Biochemist: The target is the protein-export chaperone SecB from Enterococcus faecalis: MATITFKEYYLDKITYKENENYNQESENPLKISTNFNSDILFSKDNVLVSIEAELGDFGDEDCPFKLEVSLNGYFKYTVDKDDSNDVEQLKQLVTQNALAILYPYLRNVVSDVTLKSNRFPAYILPVMNIAELMKKKDSIKIYDIEDLKSND

The starting nanobody, numbered sequentially along its chain, is: QVQLVESGGGLVQPGGSLRLSCAASGRGFRLANLNWIAWFRQAPGQGLEAVATILKIYGVIYYADSVKGRFTISRDNSKNTLYLQMNSLRAEDTAVYYCAAIKLLRGGGFYWGQGTLVTVSS

Modelled complex:
């Protein structure tokens, strides 16, 4: 059993730009693609999580803007048992919980920025199991400092 | 292209001190922008050990128990250089020391230096 403690997060990057290729004469619904990526670094009992959302695609004439948001979160975790038979399962569980904790903050930033544009409706990221979605899309990379080696 | 170059290794007597430097270079490559930077060491016949790390968030610093109180990690962002001050050196500290860095997400990757040998011997 592992206990995860959320220590803090901070905003790393926000970029917002209207799509110059947006077709204002289009009667099609607005199209805002979403893409998530996350890298997680384990350093002993410290966990640093970076999550990025990319909204929109400049190449889509029905897309009104492109927005990129990156957050970093810092967590600690503890394990009650010495039995670490499944270290990889433990890292997956910690990762799943950390992403679930950060996702509402990401949602809040996305809604705030899109609302403040005052050009299009605020975009609100849906309630979902973000860790499961990202796992299915193979968009999570997990690193452990004890496993690093040079490949250059 | 990105490079990390260690220097300052050498032969020192037990109880002595050394200061290792890791100079970072490369277009747009700044230590201050990295998520994680660290010193590793590898003693003969042993695996890699992380001896000191700096996590970007609030400059959280972590030391291995074996070096705590004796080693100090620091950086000088204006010189794009990472340091390891090693005091009260022991024979057990004999190893090749590596500077390492990670940038997470876009444009990210692992970066390693070539290593510098520290020998602690009478």
């Amino acid at each position: 059993m592992a206990t995860i403690t959320f220590k803090e997060y901070y905003l790393d990057k926000i970029t917002y730009k209207e799509n110059e290729n947006y077709n204002q004469e289009s009667e099609n619904p607005l199209k805002i693609s979403t893409n998530f990526n996350s890298d997680i670094l384990f350093s002993k009992d410290n966990v640093l999580v970076s999550i990025e959302a990319e909204l929109g695609d400049f190449g889509d004439e029905d897309c009104p803007f492109k927005l990129e948001v990156s957050l970093n979160g810092y967590f600690k975790y503890t394990v009650d048992k010495d039995d670490s038979n499944d270290v990889e399962q433990l890292k997956q569980l910690v990762t799943q919980n950390a992403l679930a904790i950060l996702y509402p903050y990401l949602r809040n930033v996305v809604s705030d920025v899109t609302l403040k544009s005052n050009r299009f409706p605020a975009y609100i990221l849906p309630v979902m199991n973000i860790a499961e979605l990202m796992k299915k899309k193979d968009s999570i990379k997990i690193y452990d400092i004890e496993d690093l080696k040079s490949n250059d | 292209q990105v490079q990390l170059v260690e220097s300052g290794g050498g032969l020192v007597q037990p109880g002595g001190s050394l200061r290792l430097s890791c100079a970072a270079s490369g277009r747009g490559f700044r230590l201050a922008n990295l998520n994680w930077i660290a010193w590793f060491r590898q003693a003969p016949g042993q695996g890699l050990e992380a001896v000191a790390t700096i996590l970007k968030i609030y400059g959280v610093i972590y030391y291995a128990d074996s070096v705590k109180g004796r080693f100090t990690i620091s950086r000088d962002n204006s010189k794009n250089t990472l340091y390891l001050q090693m005091n009260s050196l022991r024979a057990e500290d004999t190893a090749v020391y590596y500077c390492a860095a990670i940038k997470l997400l876009r444009g990210g990757g692992f970066y390693w230096g070539q290593g510098t040998l520290v020998t602690v011997s009478s």

Structural biologist: All structures and binding outcomes here come from computation rather than measurement.

Biochemist: What does the replacement K56R in the binder's CDR2 do?

Structural biologist: It makes no appreciable difference in silico. K56 forms a salt bridge with target D12, whereas arginine lies against target Y10. One contact may compensate for the other, and the starting design stays.

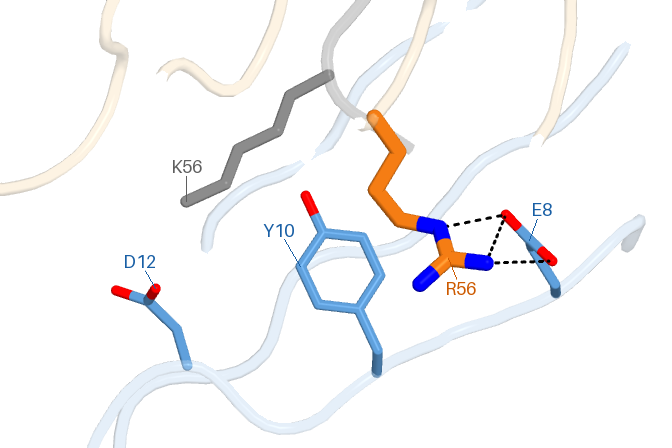
K56R with target E8, Y10 and D12, showing the old side chain in gray, the new in orange and target residues in blue. Each close-up shows one of several predicted models, with close polar atoms joined by dashes; the text counts only contacts that most of the models share.

Biochemist: And Y58R, in the same loop?

Structural biologist: This candidate outperforms the start in silico. Tyrosine rests against target E8; arginine keeps that contact and adds a salt bridge. Pairing the carboxylate with a positive charge probably explains the gain, and R58 is carried forward.

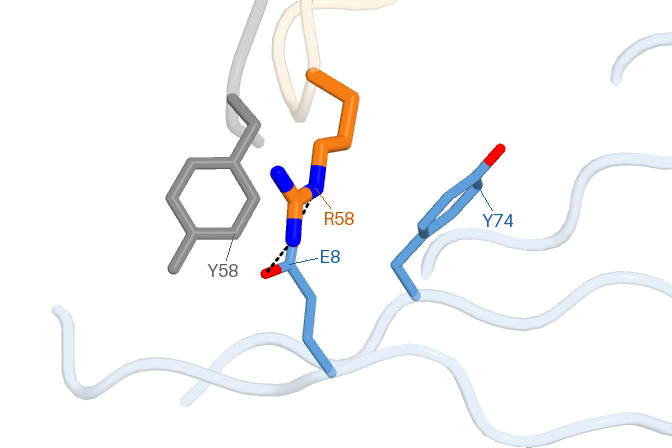
Y58R beside target E8 and Y74.

Biochemist: What happens with G109E in CDR3?

Structural biologist: It is expected to hurt. Glycine just grazes target Y143, and glutamate finds no lasting partner. The binder shifts: its N35 gains a hydrogen bond to target Y10, while its L55 leaves target N46. The loop may need glycine's small size or backbone freedom, so G109 stays.

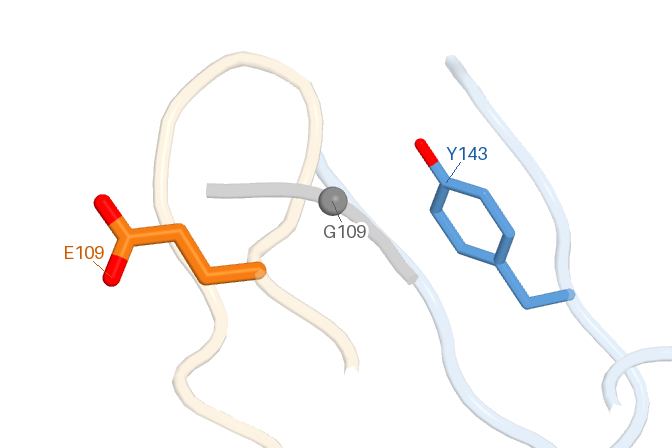
G109E with target Y143.

Biochemist: How does L105K, also in CDR3, fare?

Structural biologist: It underperforms the best design so far in silico. Leucine lies across target strand residues N37, S38, D39 and S50, with a backbone hydrogen bond to D39. Lysine only brushes D39, and the binder moves. Despite that nearby acid, a positive charge apparently cannot replace leucine's close fit. L105 is retained.

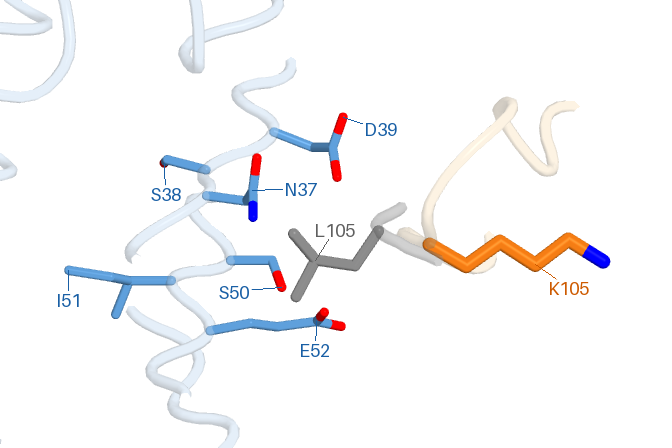
L105K with target N37, S38, D39, S50, I51 and E52.

Biochemist: What about F110G, further along that loop?

Structural biologist: That is predicted to destabilize the complex, and is dropped. Phenylalanine contacts L148 on a target helix, while glycine has no side chain to offer. The binder repositions, and its W36 loses target I145, suggesting that nonpolar contact here helps seat it.

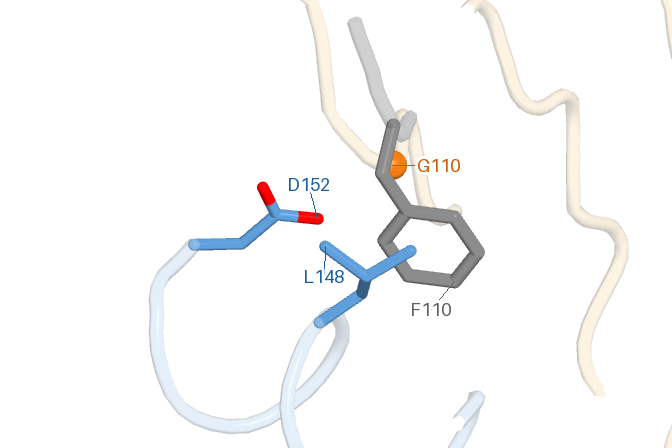
F110G with target L148 and D152, the old binder laid onto the new pose.

Biochemist: What does G109S do?

Structural biologist: Serine underperforms in silico. Glycine sits at the edge of target Y143, but with serine the binder cannot be placed reliably, so contacts offer no explanation. Since serine is small, glycine's backbone flexibility may matter here, and G109 is kept.

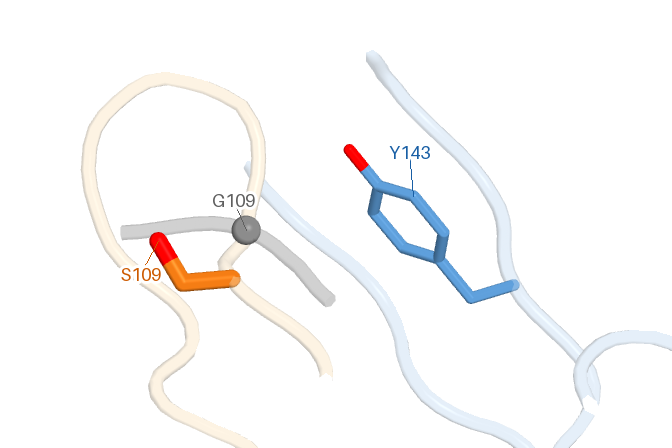
G109S near target Y143.

Biochemist: And I102L, early in CDR3?

Structural biologist: Predicted binding is essentially unchanged. Isoleucine touches target Y143, and leucine reaches target L41 as well. Binder Y62 gains a hydrogen bond to target K44, but binder L104 loses L41. The contacts seem merely redistributed, and I102 remains.

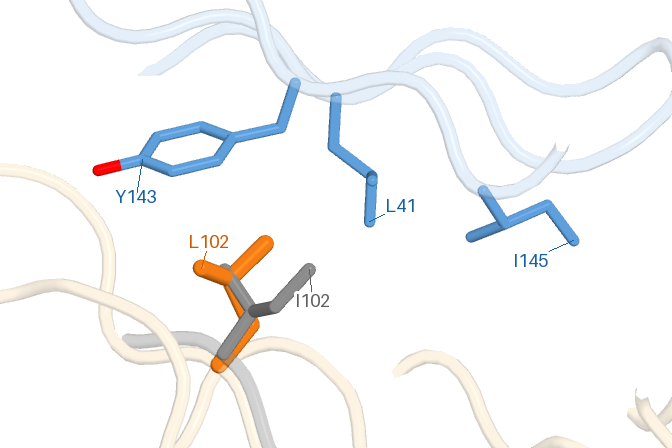
I102L among target L41, Y143 and I145.

Biochemist: How does L104Y in CDR3 compare?

Structural biologist: It is expected to hurt badly. Leucine nestles among target D39, L41, L48, S50 and Y143, a substantially nonpolar patch on the strands. The tyrosine candidate has no trustworthy bound arrangement. Its rigid, hydroxyl-tipped ring plausibly fits that space poorly, so leucine stays.

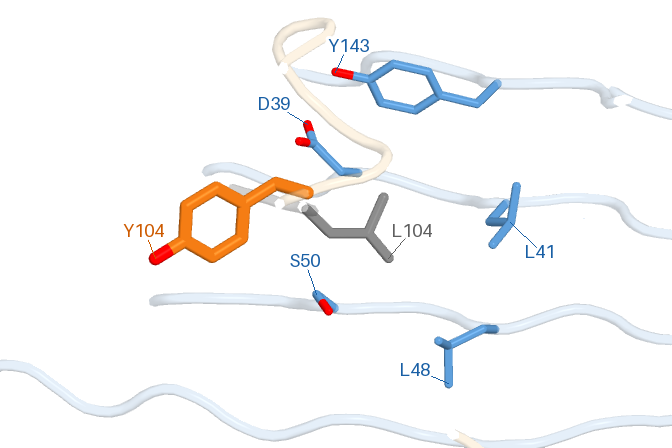
L104Y laid onto the earlier design's pose, with target D39, L41, L48, S50 and Y143.

Biochemist: What comes of G109I?

Structural biologist: This replacement is predicted to destabilize the complex and is set aside. Glycine's faint contact with target Y143 gives way to an uncertain placement of the whole binder. A branched side chain could restrict the loop, though no contacts establish that.

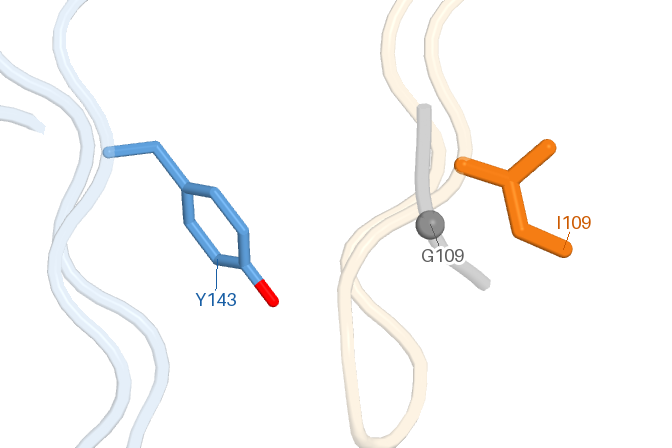
G109I alongside target Y143.

Biochemist: And L104M?

Structural biologist: It comes out about level in silico. Methionine keeps leucine's contacts with target D39, L41, L48 and S50, losing Y143. A flexible nonpolar chain seems able to adapt to this patch, but L104 is retained.

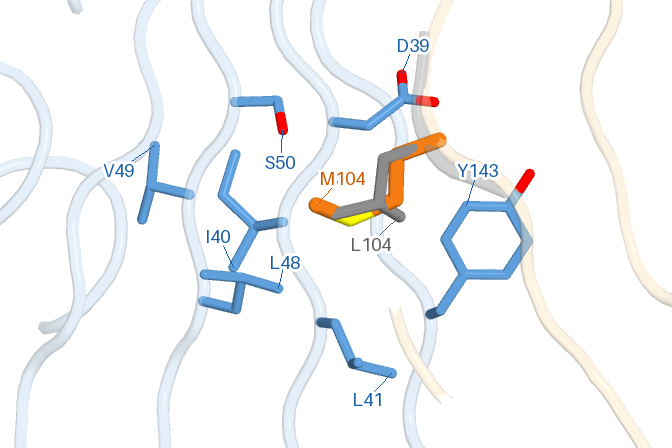
L104M with target residues including D39, L41, L48, S50 and Y143.

Biochemist: What about I57V and V60I together in CDR2?

Structural biologist: The pair is expected to help, and both are carried forward. I57 contacts target E8, Y10, L48 and Y74, while the smaller valine keeps Y10 and Y74. V60 only skims target N46 and Y74, whereas the longer isoleucine settles against Y74. The fit around that aromatic ring may improve, but neither replacement can be credited alone.

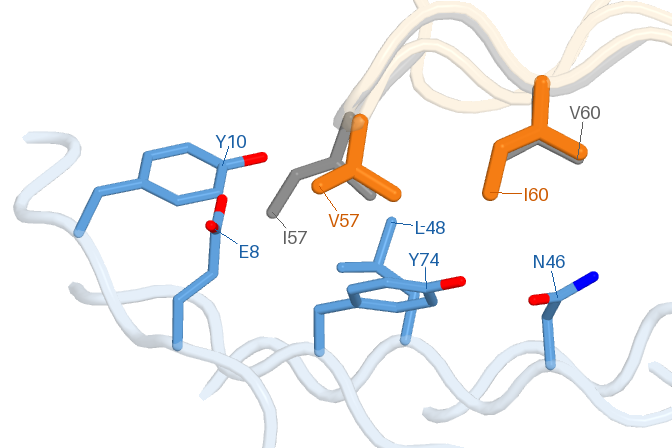
I57V and V60I with target E8, Y10, N46, L48 and Y74.

Biochemist: How does G109I behave on that background?

Structural biologist: It underperforms the best design so far by a wide margin in silico. Isoleucine loses glycine's light touch on target Y143 and makes no persistent contact. The binder shifts, gaining a salt bridge from its K56 to target D12 but separating its F40 from target L148 and its L55 from target N46. Altered loop shape is again a plausible cause, and glycine stays.

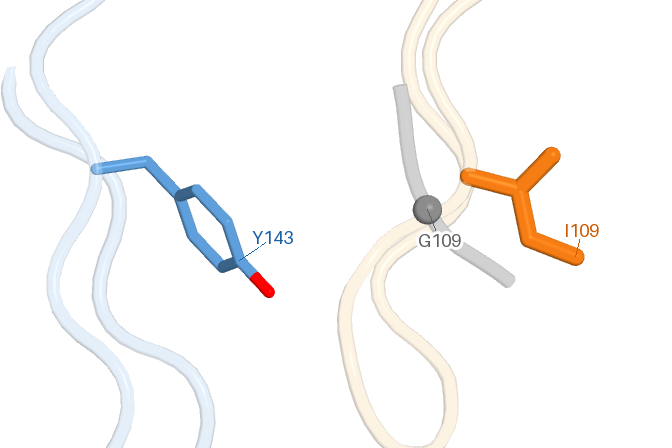
G109I shown with target Y143.

Biochemist: What happens when I102V is combined with L104E?

Structural biologist: Together they are predicted to destabilize the complex greatly, and neither is kept. Valine loses target Y143 and scarcely reaches target L41, glutamate gives up leucine's whole patch, and the binder sits differently. A negative charge beside target L41, L48 and the acidic D39 is probably costly, although this candidate cannot separate the two effects.

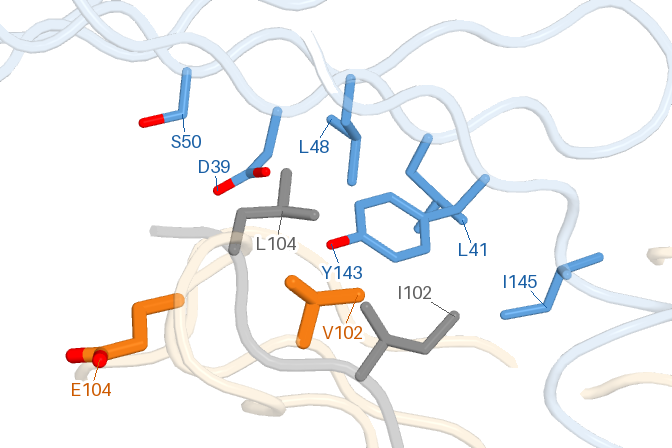
I102V and L104E with target D39, L41, L48, S50, Y143 and I145.

Biochemist: And F110L?

Structural biologist: Leucine outperforms phenylalanine in silico and joins the best design so far. Both contact target L148, but binder W36 now reaches that residue too. A smaller hydrophobic side chain may let its neighbours settle against the helix while preserving the contact that glycine loses.

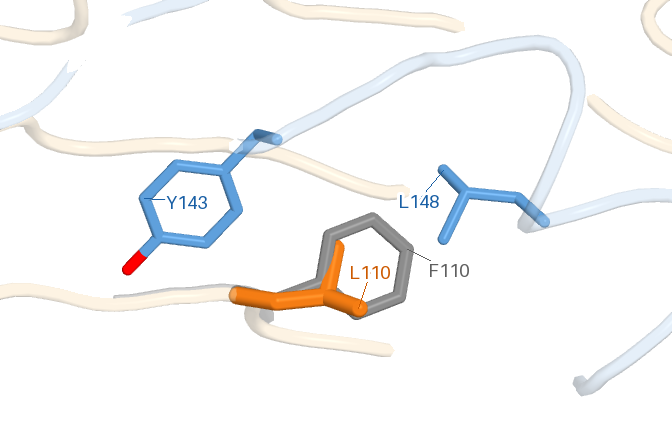
F110L beside target Y143 and L148.

Biochemist: What does Y62E in CDR2 do?

Structural biologist: It is expected neither to help nor to hurt. Tyrosine leans on target K44; glutamate instead hydrogen-bonds to target N46 but approaches the negatively charged target D45. Binder W36 also trades target L148 for a hydrogen bond to target S43. Gains and losses may cancel, and Y62 stays.

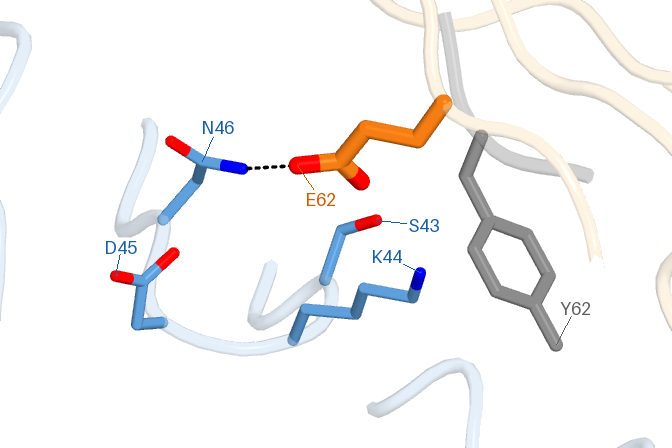
Y62E with target S43, K44, D45 and N46.

Biochemist: How does R106H in CDR3 fare?

Structural biologist: It is predicted to stabilize the complex and is kept. Arginine forms a salt bridge with target E52 but sits close to the positive target K13. Histidine gives up that bridge, hydrogen-bonds to target D12 and S70, and rests against D12 and K13. A compact, mostly neutral ring probably suits this patch of mixed charges better.

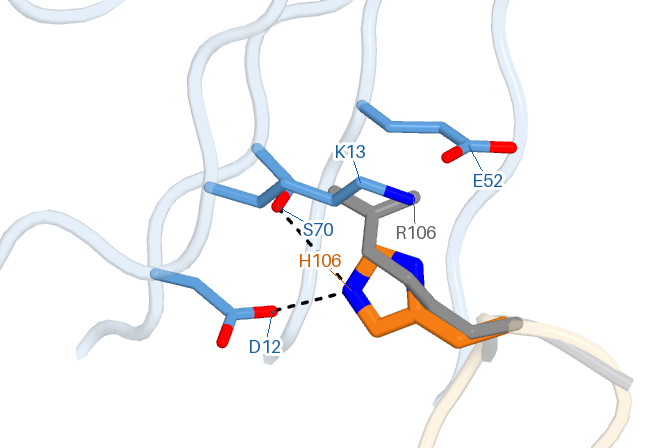
R106H among target D12, K13, E52 and S70.

Biochemist: Which design ranks highest overall?

Structural biologist: The one carrying I57V, Y58R, V60I, R106H and F110L. It far outperforms the start in silico, with a confidently modelled interface: QVQLVESGGGLVQPGGSLRLSCAASGRGFRLANLNWIAWFRQAPGQGLEAVATILKVRGIIYYADSVKGRFTISRDNSKNTLYLQMNSLRAEDTAVYYCAAIKLLHGGGLYWGQGTLVTVSS

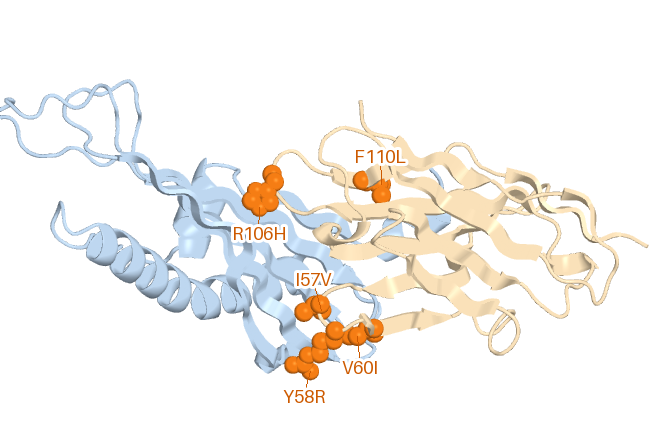
The whole final complex, with the target pale blue, the binder pale orange and side chains that differ from the start as orange spheres.

Biochemist: So what does this target want from a binder?

Structural biologist: The predictions favor well-fitted nonpolar side chains in CDR3. Binder L104 covers the patch around target L41, L48 and Y143, with methionine an acceptable alternative, and L105 lies along target N37 to D39 with a backbone hydrogen bond. Isoleucine or leucine serves at binder position 102. Leucine is preferred at 110, joining binder W36, F40 and W112 around target L148, although those aromatic residues are not varied here.

In CDR2, the predictions favor V57 with I60 against target Y74, and arginine at 58 opposite target E8. Binder positions 56 and 62 tolerate the alternatives tried. Back in CDR3, position 106 does better with hydrogen-bonding histidine than with a positive charge beside target K13.

They disfavor tyrosine at binder position 104 and probably glutamate there too, along with lysine at 105 and removal of the side chain at 110. Position 109 is best left as glycine: it contributes almost no contact, yet small, acidic and hydrophobic replacements are all expected to hurt.